Side-chain changes in a nanobody against dihydroorotate dehydrogenase

The target was dihydroorotate dehydrogenase: MHATVYKIAPEALWRTAEAEGRFDGAPIDHADGFIHFSTREQAIETAKRHFAGQTGLLLIAVDAGQLGEKLVFEPSRGGALFPHLYGPMALSAVKWVKPLPLDDDGLHQFPDMEP

The starting nanobody, numbered sequentially along the chain, was: QVQLVESGGGMVQPGGSLRLSCAASGFTISRYAMSWVRRAPGKGPEWVSSIRGRGGRTLYADSVKGRFTISRDNAKNTLYLQMNSLKPEDTALYYCAKYYLRGGLIAGDWGQGTQVTVSS

Predicted structure:
């Protein structure tokens, strides 16, 4: 059971969502037809695989319960179940937004995260 | 400016066929998942079918699986829905919609619709 799901996004993309009052996803989400999220453990791996070395990132924690039935855990890379949201995300579902900076080893430094 | 224009609707008898078209302008159709959504009289929107932006994977609602085929022509920036073995319950206003699989609609990213009427 995952009460919180996570999105890693560039700050500029998130500021656009704030101005619009909802988050409609990143370009990969547009192409796939749903907003990709990660569980706590998946977010760490996602940062290594897809965001290595990037600065200006935010970690967005989202209440999975508030996303409702349109949030579906489905097989994705490697067969593991990943949370996919089949609709826009209301900003009211966001629990917190924190910077995701690089540490001295060039890895992203994750804040405390809920399971 | 994003525009979606549906066409190809009409009246047919049960068992008949129609091909719907959705001409898109203001964006590149192949970069987005695209969907067909229908609205029957007195009902809310019902997702019909989707095609992914990359790879072209198709998805169908159980009620149309095996009878409807979604496709697109990237050179013409046009989405299609081939509807075969039509039934009275397929009667609806059909819209194409940008992005969300399984029928999420975003205001401003859907067309005016094209009417399909299936009756004896």
């Amino acid at each position: 059971m995952h009460a919180t799901v996570y999105k890693i996004a560039p700050e500029a993309l998130w500021r656009t969502a704030e101005a619009e009052g909802r988050f409609d996803g990143a370009p990969i989400d547009h192409a796939d037809g749903f907003i990709h999220f990660s569980t706590r453990e998946q977010a760490i791996e996602t940062a290594k695989r897809h965001f290595a070395g990037q600065t200006g990132l935010l970690l967005i924690a989202v209440d999975a319960g508030q996303l409702g039935e349109k949030l579906v855990f489905e097989p994705s890379r490697g067969g593991a179940l990943f949370p996919h949201l089949y609709g826009p995300m209301a900003l009211s579902a966001v629990k917190w937004v924190k910077p995701l900076p690089l540490d001295d080893d060039g890895l992203h430094q994750f804040p405390d995260m809920e399971p | 400016q994003v525009q979606l224009v549906e066409s190809g609707g009409g009246m047919v008898q049960p068992g008949g066929s129609l091909r719907l078209s959705c001409a898109a302008s203001g964006f590149t159709i192949s970069r987005y998942a695209m969907s067909w959504v229908r609205r029957a009289p007195g009902k809310g929107p019902e997702w019909v079918s989707s095609i992914r932006g990359r790879g072209g994977r198709t998805l169908y609602a159980d009620s149309v699986k095996g009878r409807f085929t979604i496709s697109r022509d990237n050179a013409k920036n046009t989405l299609y829905l081939q509807m075969n073995s039509l039934k009275p319950e397929d009667t609806a206003l059909y819209y194409c919609a940008k992005y969300y699989l399984r029928g999420g609609l975003i205001a401003g990213d859907w067309g005016q619709g094209t009417q399909v009427t299936v009756s004896s």

All structures and outcomes here were predicted by a model, so real binding may differ.

The first candidate was L101->E in CDR3. The leucine lay against target G33 and Y86 and shared a backbone hydrogen bond with G33. The candidate scored below the starting design. It could not be placed reliably on the target, probably because a charged group is costly to bury against a glycine and an aromatic ring.

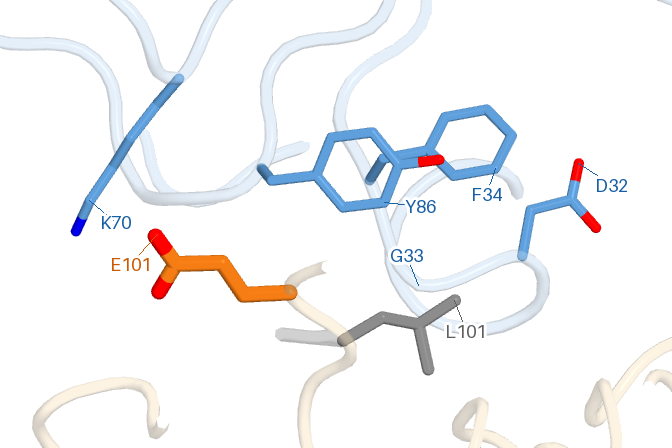
L101->E near target G33 and Y86, with the old side chain gray, the new one orange and target residues blue. Each close-up shows one of several predicted models, with close polar atoms joined by dashes; the text follows the consensus of the predictions, so the two can differ.

Next came Y100->F, at a CDR3 tyrosine resting on target Y86, G87 and P88. This came out ahead in the prediction and became the current lead. Phenylalanine kept those contacts and added target F34 and I35, suggesting that the ring settled into this largely nonpolar patch more easily without a hydroxyl.

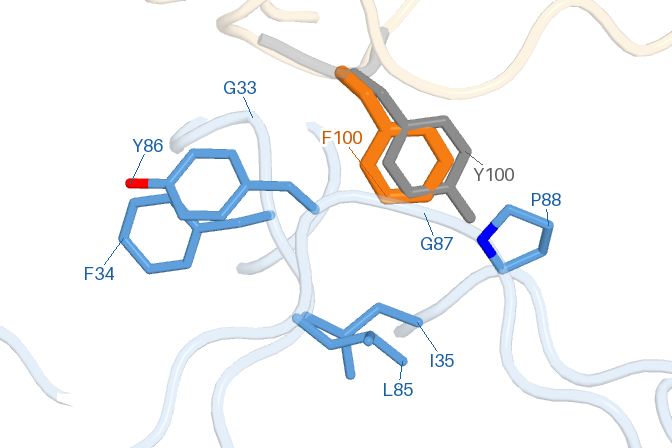
Y100->F among target F34, I35, Y86, G87 and P88.

R52->L + R102->F replaced a CDR2 arginine that grazed target A31, D32 and F34, and a CDR3 arginine that leaned on target Y86 and formed a salt bridge with E74. The pair scored far below the current lead, with no dependable binding pose. Losing the salt bridge may have mattered, but the two changes cannot be separated.

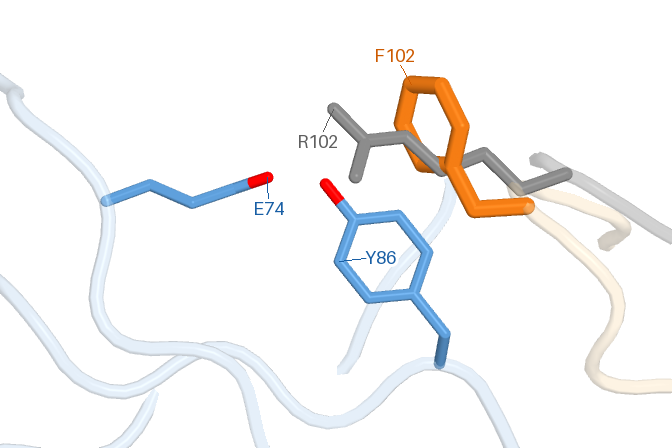
R102->F, overlaid on the earlier pose, beside target E74 and Y86.

In CDR1, R31->Y altered a residue whose backbone hydrogen-bonded to that of target A31. It scored above the current lead and was carried forward with F100. Tyrosine made the same backbone bond and nothing new, so the contacts do not explain the gain.

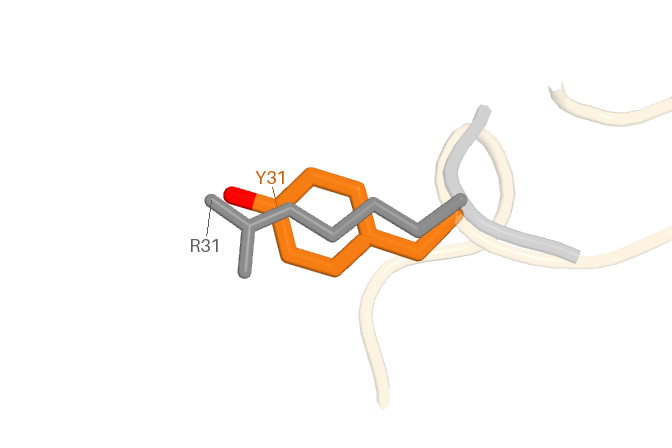
R31->Y, with no target residue close enough to draw.

F100->Y put the hydroxyl back on the ring that touched target F34, Y86, G87 and P88. The prediction left this candidate far behind. No reliable pose emerged, although tyrosine had allowed one in the starting design. With either residue at binder position 31, then, the less polar ring was favored.

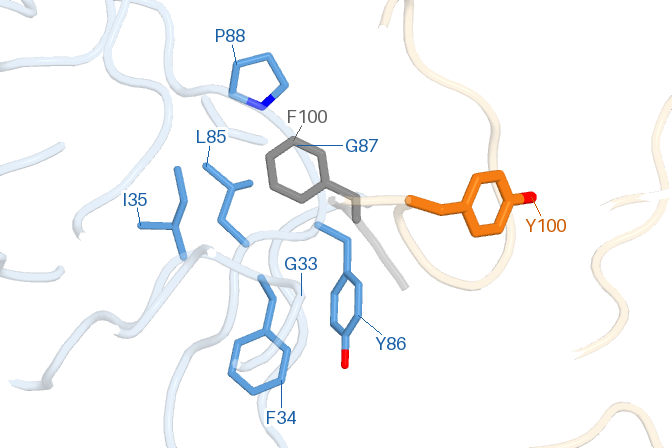
F100->Y near target F34, Y86, G87 and P88.

With L101->S, a small polar residue replaced the leucine that bonded to the backbone of target G33 and covered G33, F34 and Y86. It came out behind the current lead. Serine only brushed G33 and Y86 and lost the hydrogen bond, so leucine's bulk may help hold the loop's backbone in place.

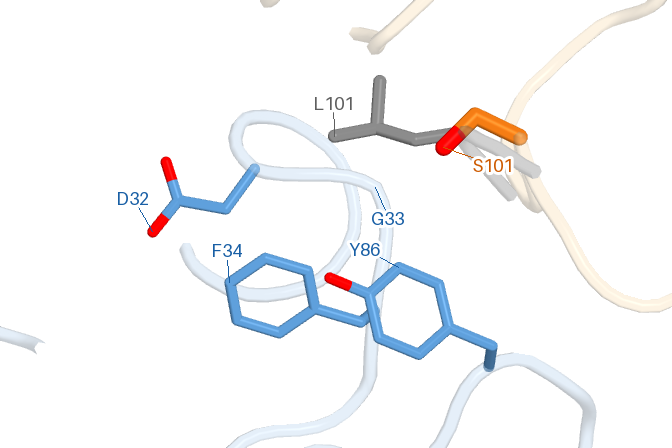
L101->S beside target G33, F34 and Y86.

I106->R changed a CDR3 isoleucine that sat against target P88, and it scored below the current lead. Arginine kept that contact and formed a salt bridge with target D24, but also pressed against the positively charged target R22. Elsewhere, binder R54 gained a backbone bond to target A31 and binder F100 reached target D24, while binder Y99 lost its packing on target D29 and G33. Charge repulsion and the loosened tyrosine may have outweighed the additions.

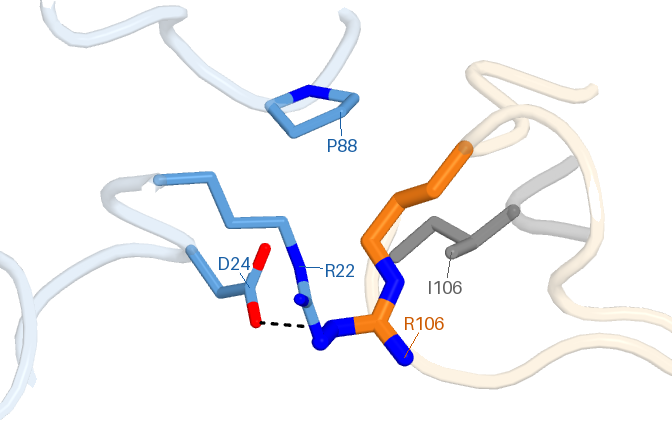
I106->R with target R22, D24 and P88.

Y32->F removed the hydroxyl from a CDR1 tyrosine lying against target H30. This candidate came out behind in the prediction. Phenylalanine still rested on H30, leaving no evident cause in the contacts.

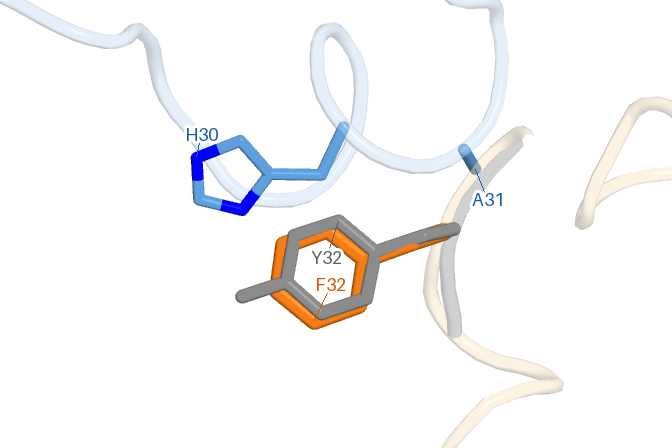
Y32->F next to target H30 and A31.

R54->W + R102->Y put aromatic rings in place of two arginines. Binder R54, in CDR2, skimmed target I28 and A31, while R102 engaged target E74 and Y86. The result was far below the current lead, and the model found no convincing placement. Tyrosine cannot replace a salt bridge, though the bulky tryptophan could also have been responsible.

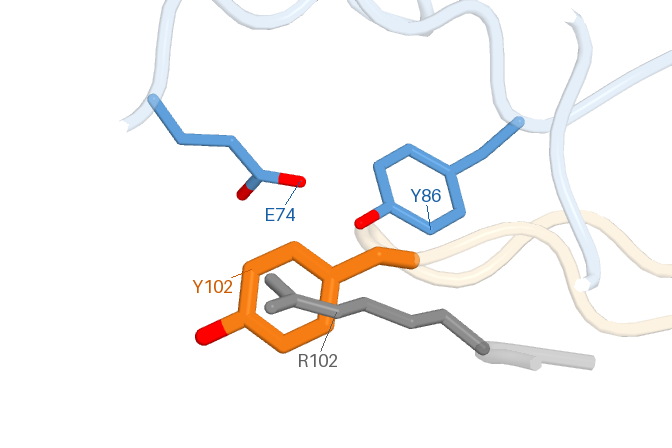
R102->Y, overlaid on the earlier pose, near target E74 and Y86.

Y32->H + R54->H changed both the tyrosine on target H30 and the arginine at the edge of target I28 and A31. Together they came out far behind, without a trustworthy pose. Disturbing two loops along the same target helix may have been too much, but neither change was tested alone.

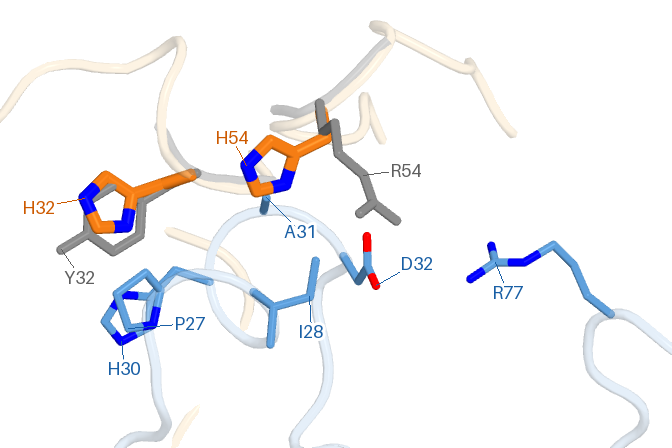
Y32->H + R54->H, overlaid on the earlier pose, near target I28, H30 and A31.

R54->I changed only that arginine, with its light touch on target I28 and A31. It scored below the current lead. Isoleucine made no lasting contact with the target, perhaps because a short, branched side chain lacks arginine's reach and flexibility.

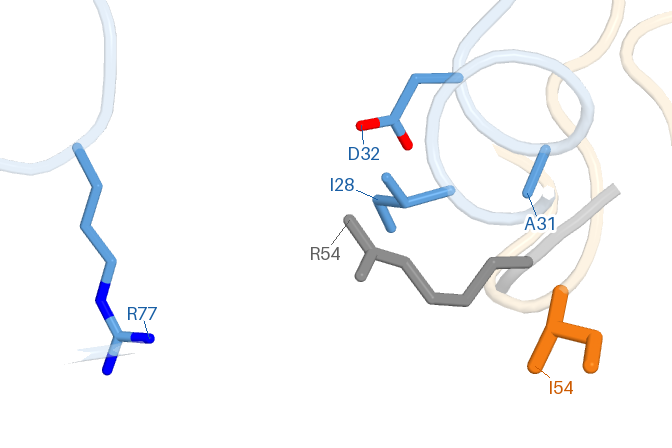
R54->I near target I28, A31 and D32.

F100->H placed a smaller, polar ring where phenylalanine met target F34, Y86, G87 and P88. It fell far behind in the prediction. The pose was uncertain, consistent with this patch preferring a nonpolar ring.

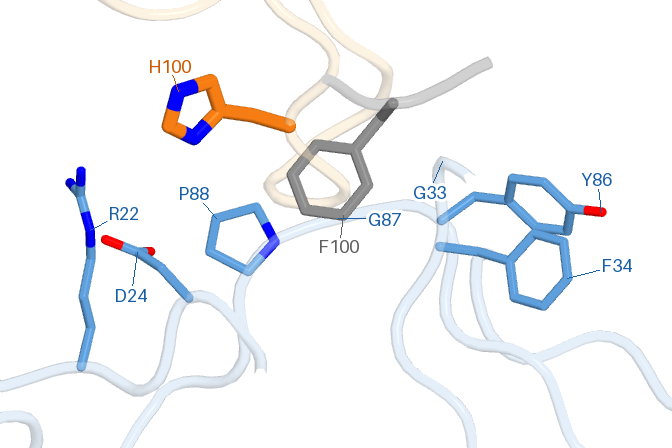
F100->H, overlaid on the earlier pose, among target F34, Y86, G87 and P88.

Y99->D replaced a CDR3 tyrosine that spanned target D24, D29, H30 and G33 and hydrogen-bonded to the D24 backbone. The candidate scored far below the current lead. Aspartate held only H30, through packing and a hydrogen bond, while binder R52 gained a salt bridge with target D32. The likely costs were losing the broad ring and bringing a negative charge near the target's aspartates.

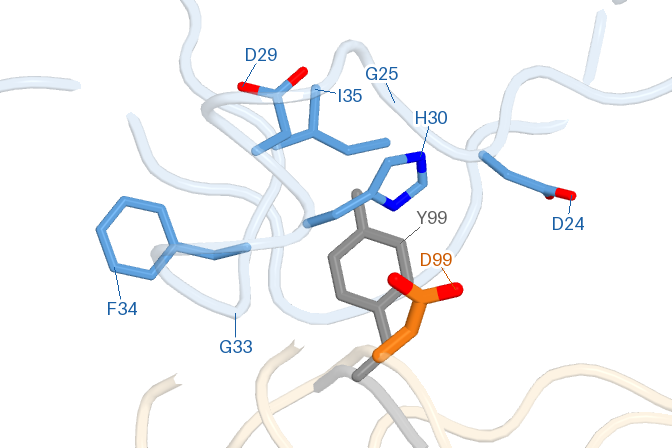
Y99->D with target D24, D29, H30 and G33.

In CDR2, G53->W changed a glycine whose backbone bonded to that of target A31. This came out far behind, and no reliable complex was modelled. Such a close approach between backbones probably leaves no room for tryptophan.

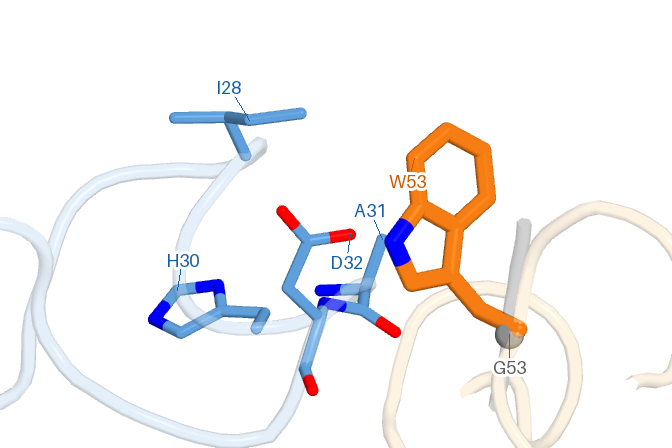
G53->W, overlaid on the earlier pose, by target H30, A31 and D32.

F100->N exchanged the ring on target F34, Y86, G87 and P88 for a small amide. It scored far below the current lead and had no well-defined pose. As with tyrosine and histidine, added polarity seemed unwelcome, and asparagine also offered less surface for packing.

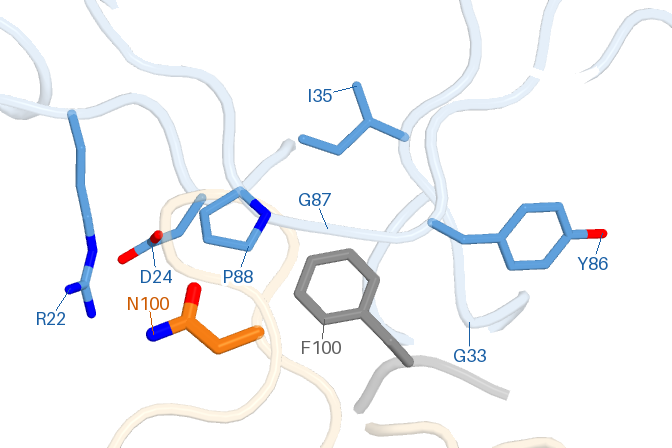
F100->N, overlaid on the earlier pose, near target I35, Y86, G87 and P88.

L101->N put the same amide in place of the leucine that contacted target G33, F34 and Y86. The prediction placed it far behind. Asparagine merely grazed target G33, Y86 and G87, and the backbone bond to G33 disappeared. Binder R54 gained packing on target A31, but binder Y99 and I106 lost theirs on target D24 and P88, respectively. Since asparagine is close to leucine in size, nonpolar character was probably what was missing.

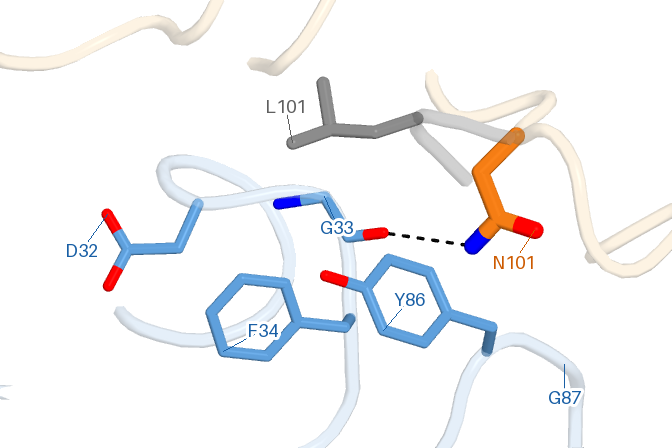
L101->N beside target G33, F34, Y86 and G87.

Y32->V + I106->Q changed the residues resting on target H30 and P88, respectively. The pair scored above the current lead and was carried forward with Y31 and F100. Valine still met H30, whereas glutamine left P88 and only brushed target R22. Binder R54 gained packing and a backbone bond with target A31, and binder F100 reached target D24. In exchange, binder Y31 lost its bond to target A31, and binder Y99 lost its bond to target D24 and its packing on D29. The loops may have settled into a better overall fit, but neither change can be credited alone.

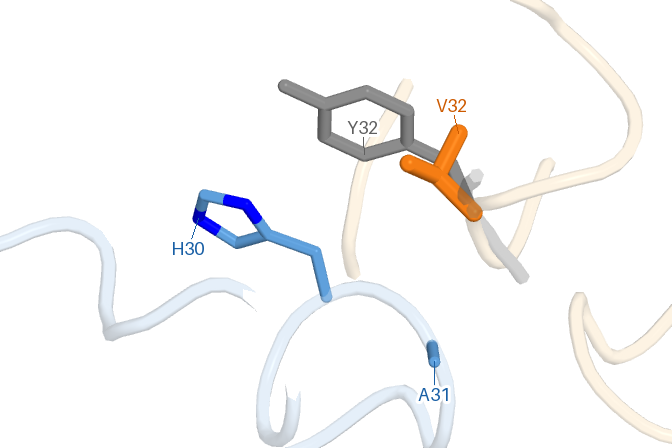
Y32->V next to target H30 and A31.

V32->T + R54->I altered the valine on target H30 and the arginine now bonded to target A31. This candidate came out far behind the current lead. Each new residue kept only a faint contact with its partner, and the backbone bond from position 54 was gone. R54->I had already scored below an earlier lead on its own, so it probably contributed, while threonine's share is unknown.

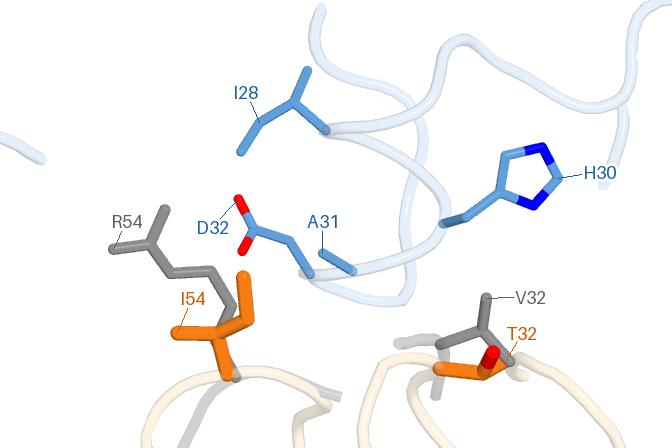
V32->T + R54->I near target I28, H30 and A31.

R102->H changed an arginine that, in the current lead, lay against target Y86 without the earlier salt bridge to E74. It scored far below that lead and could not be placed with confidence. Arginine's length or positive charge may therefore matter even without the bridge.

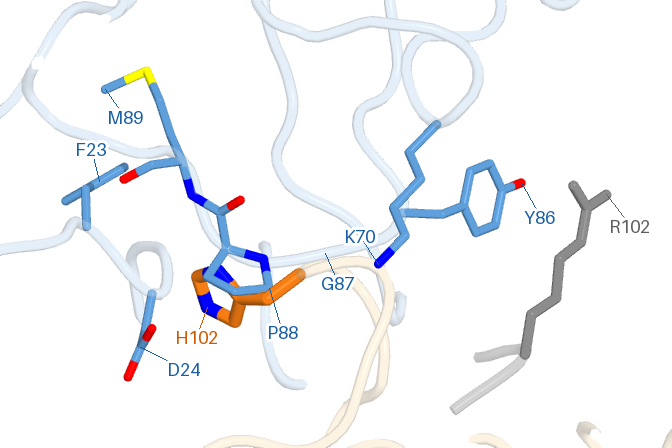
R102->H, overlaid on the earlier pose, near target K70, Y86 and P88.

The best design carried R31->Y + Y32->V + Y100->F + I106->Q and came out far ahead of the start in the prediction, with moderate confidence in its interface. Its sequence was: QVQLVESGGGMVQPGGSLRLSCAASGFTISYVAMSWVRRAPGKGPEWVSSIRGRGGRTLYADSVKGRFTISRDNAKNTLYLQMNSLKPEDTALYYCAKYFLRGGLQAGDWGQGTQVTVSS

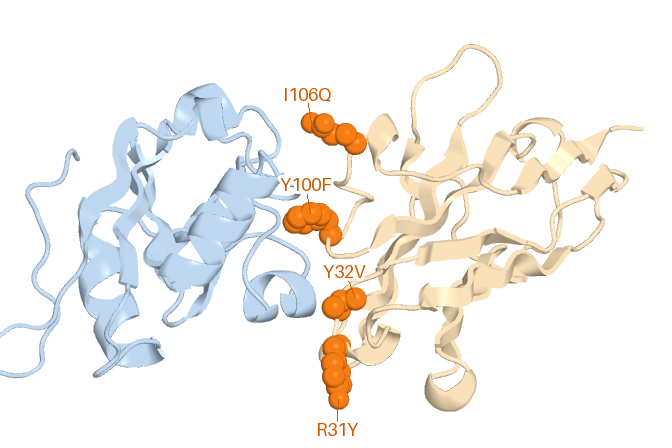
The whole final complex, with the target pale blue, the binder pale orange and side chains that differ from the start as orange spheres.

For this target, the predictions favored an interface carried by binder positions 99 to 102. They preferred a broad tyrosine at 99 against target D24 and H30, and a nonpolar phenylalanine at 100 against target F34, I35 and Y86 to P88. Leucine suited 101, with its backbone bonded to target G33, and arginine suited 102, alongside target Y86.

On the target helix, the favored design made backbone bonds from binder A33 to target H30 and from binder G53 and R54 to target A31, while binder R52 bonded to the backbone of target D32. Tyrosine was preferred at binder position 31 for unclear reasons, and valine at 32 was tested only alongside glutamine at 106. The predictions argued against polar replacements at binder positions 100 and 101, aspartate at 99, great bulk at 53, isoleucine at 54, a ring at 102, and arginine at 106 beside target R22.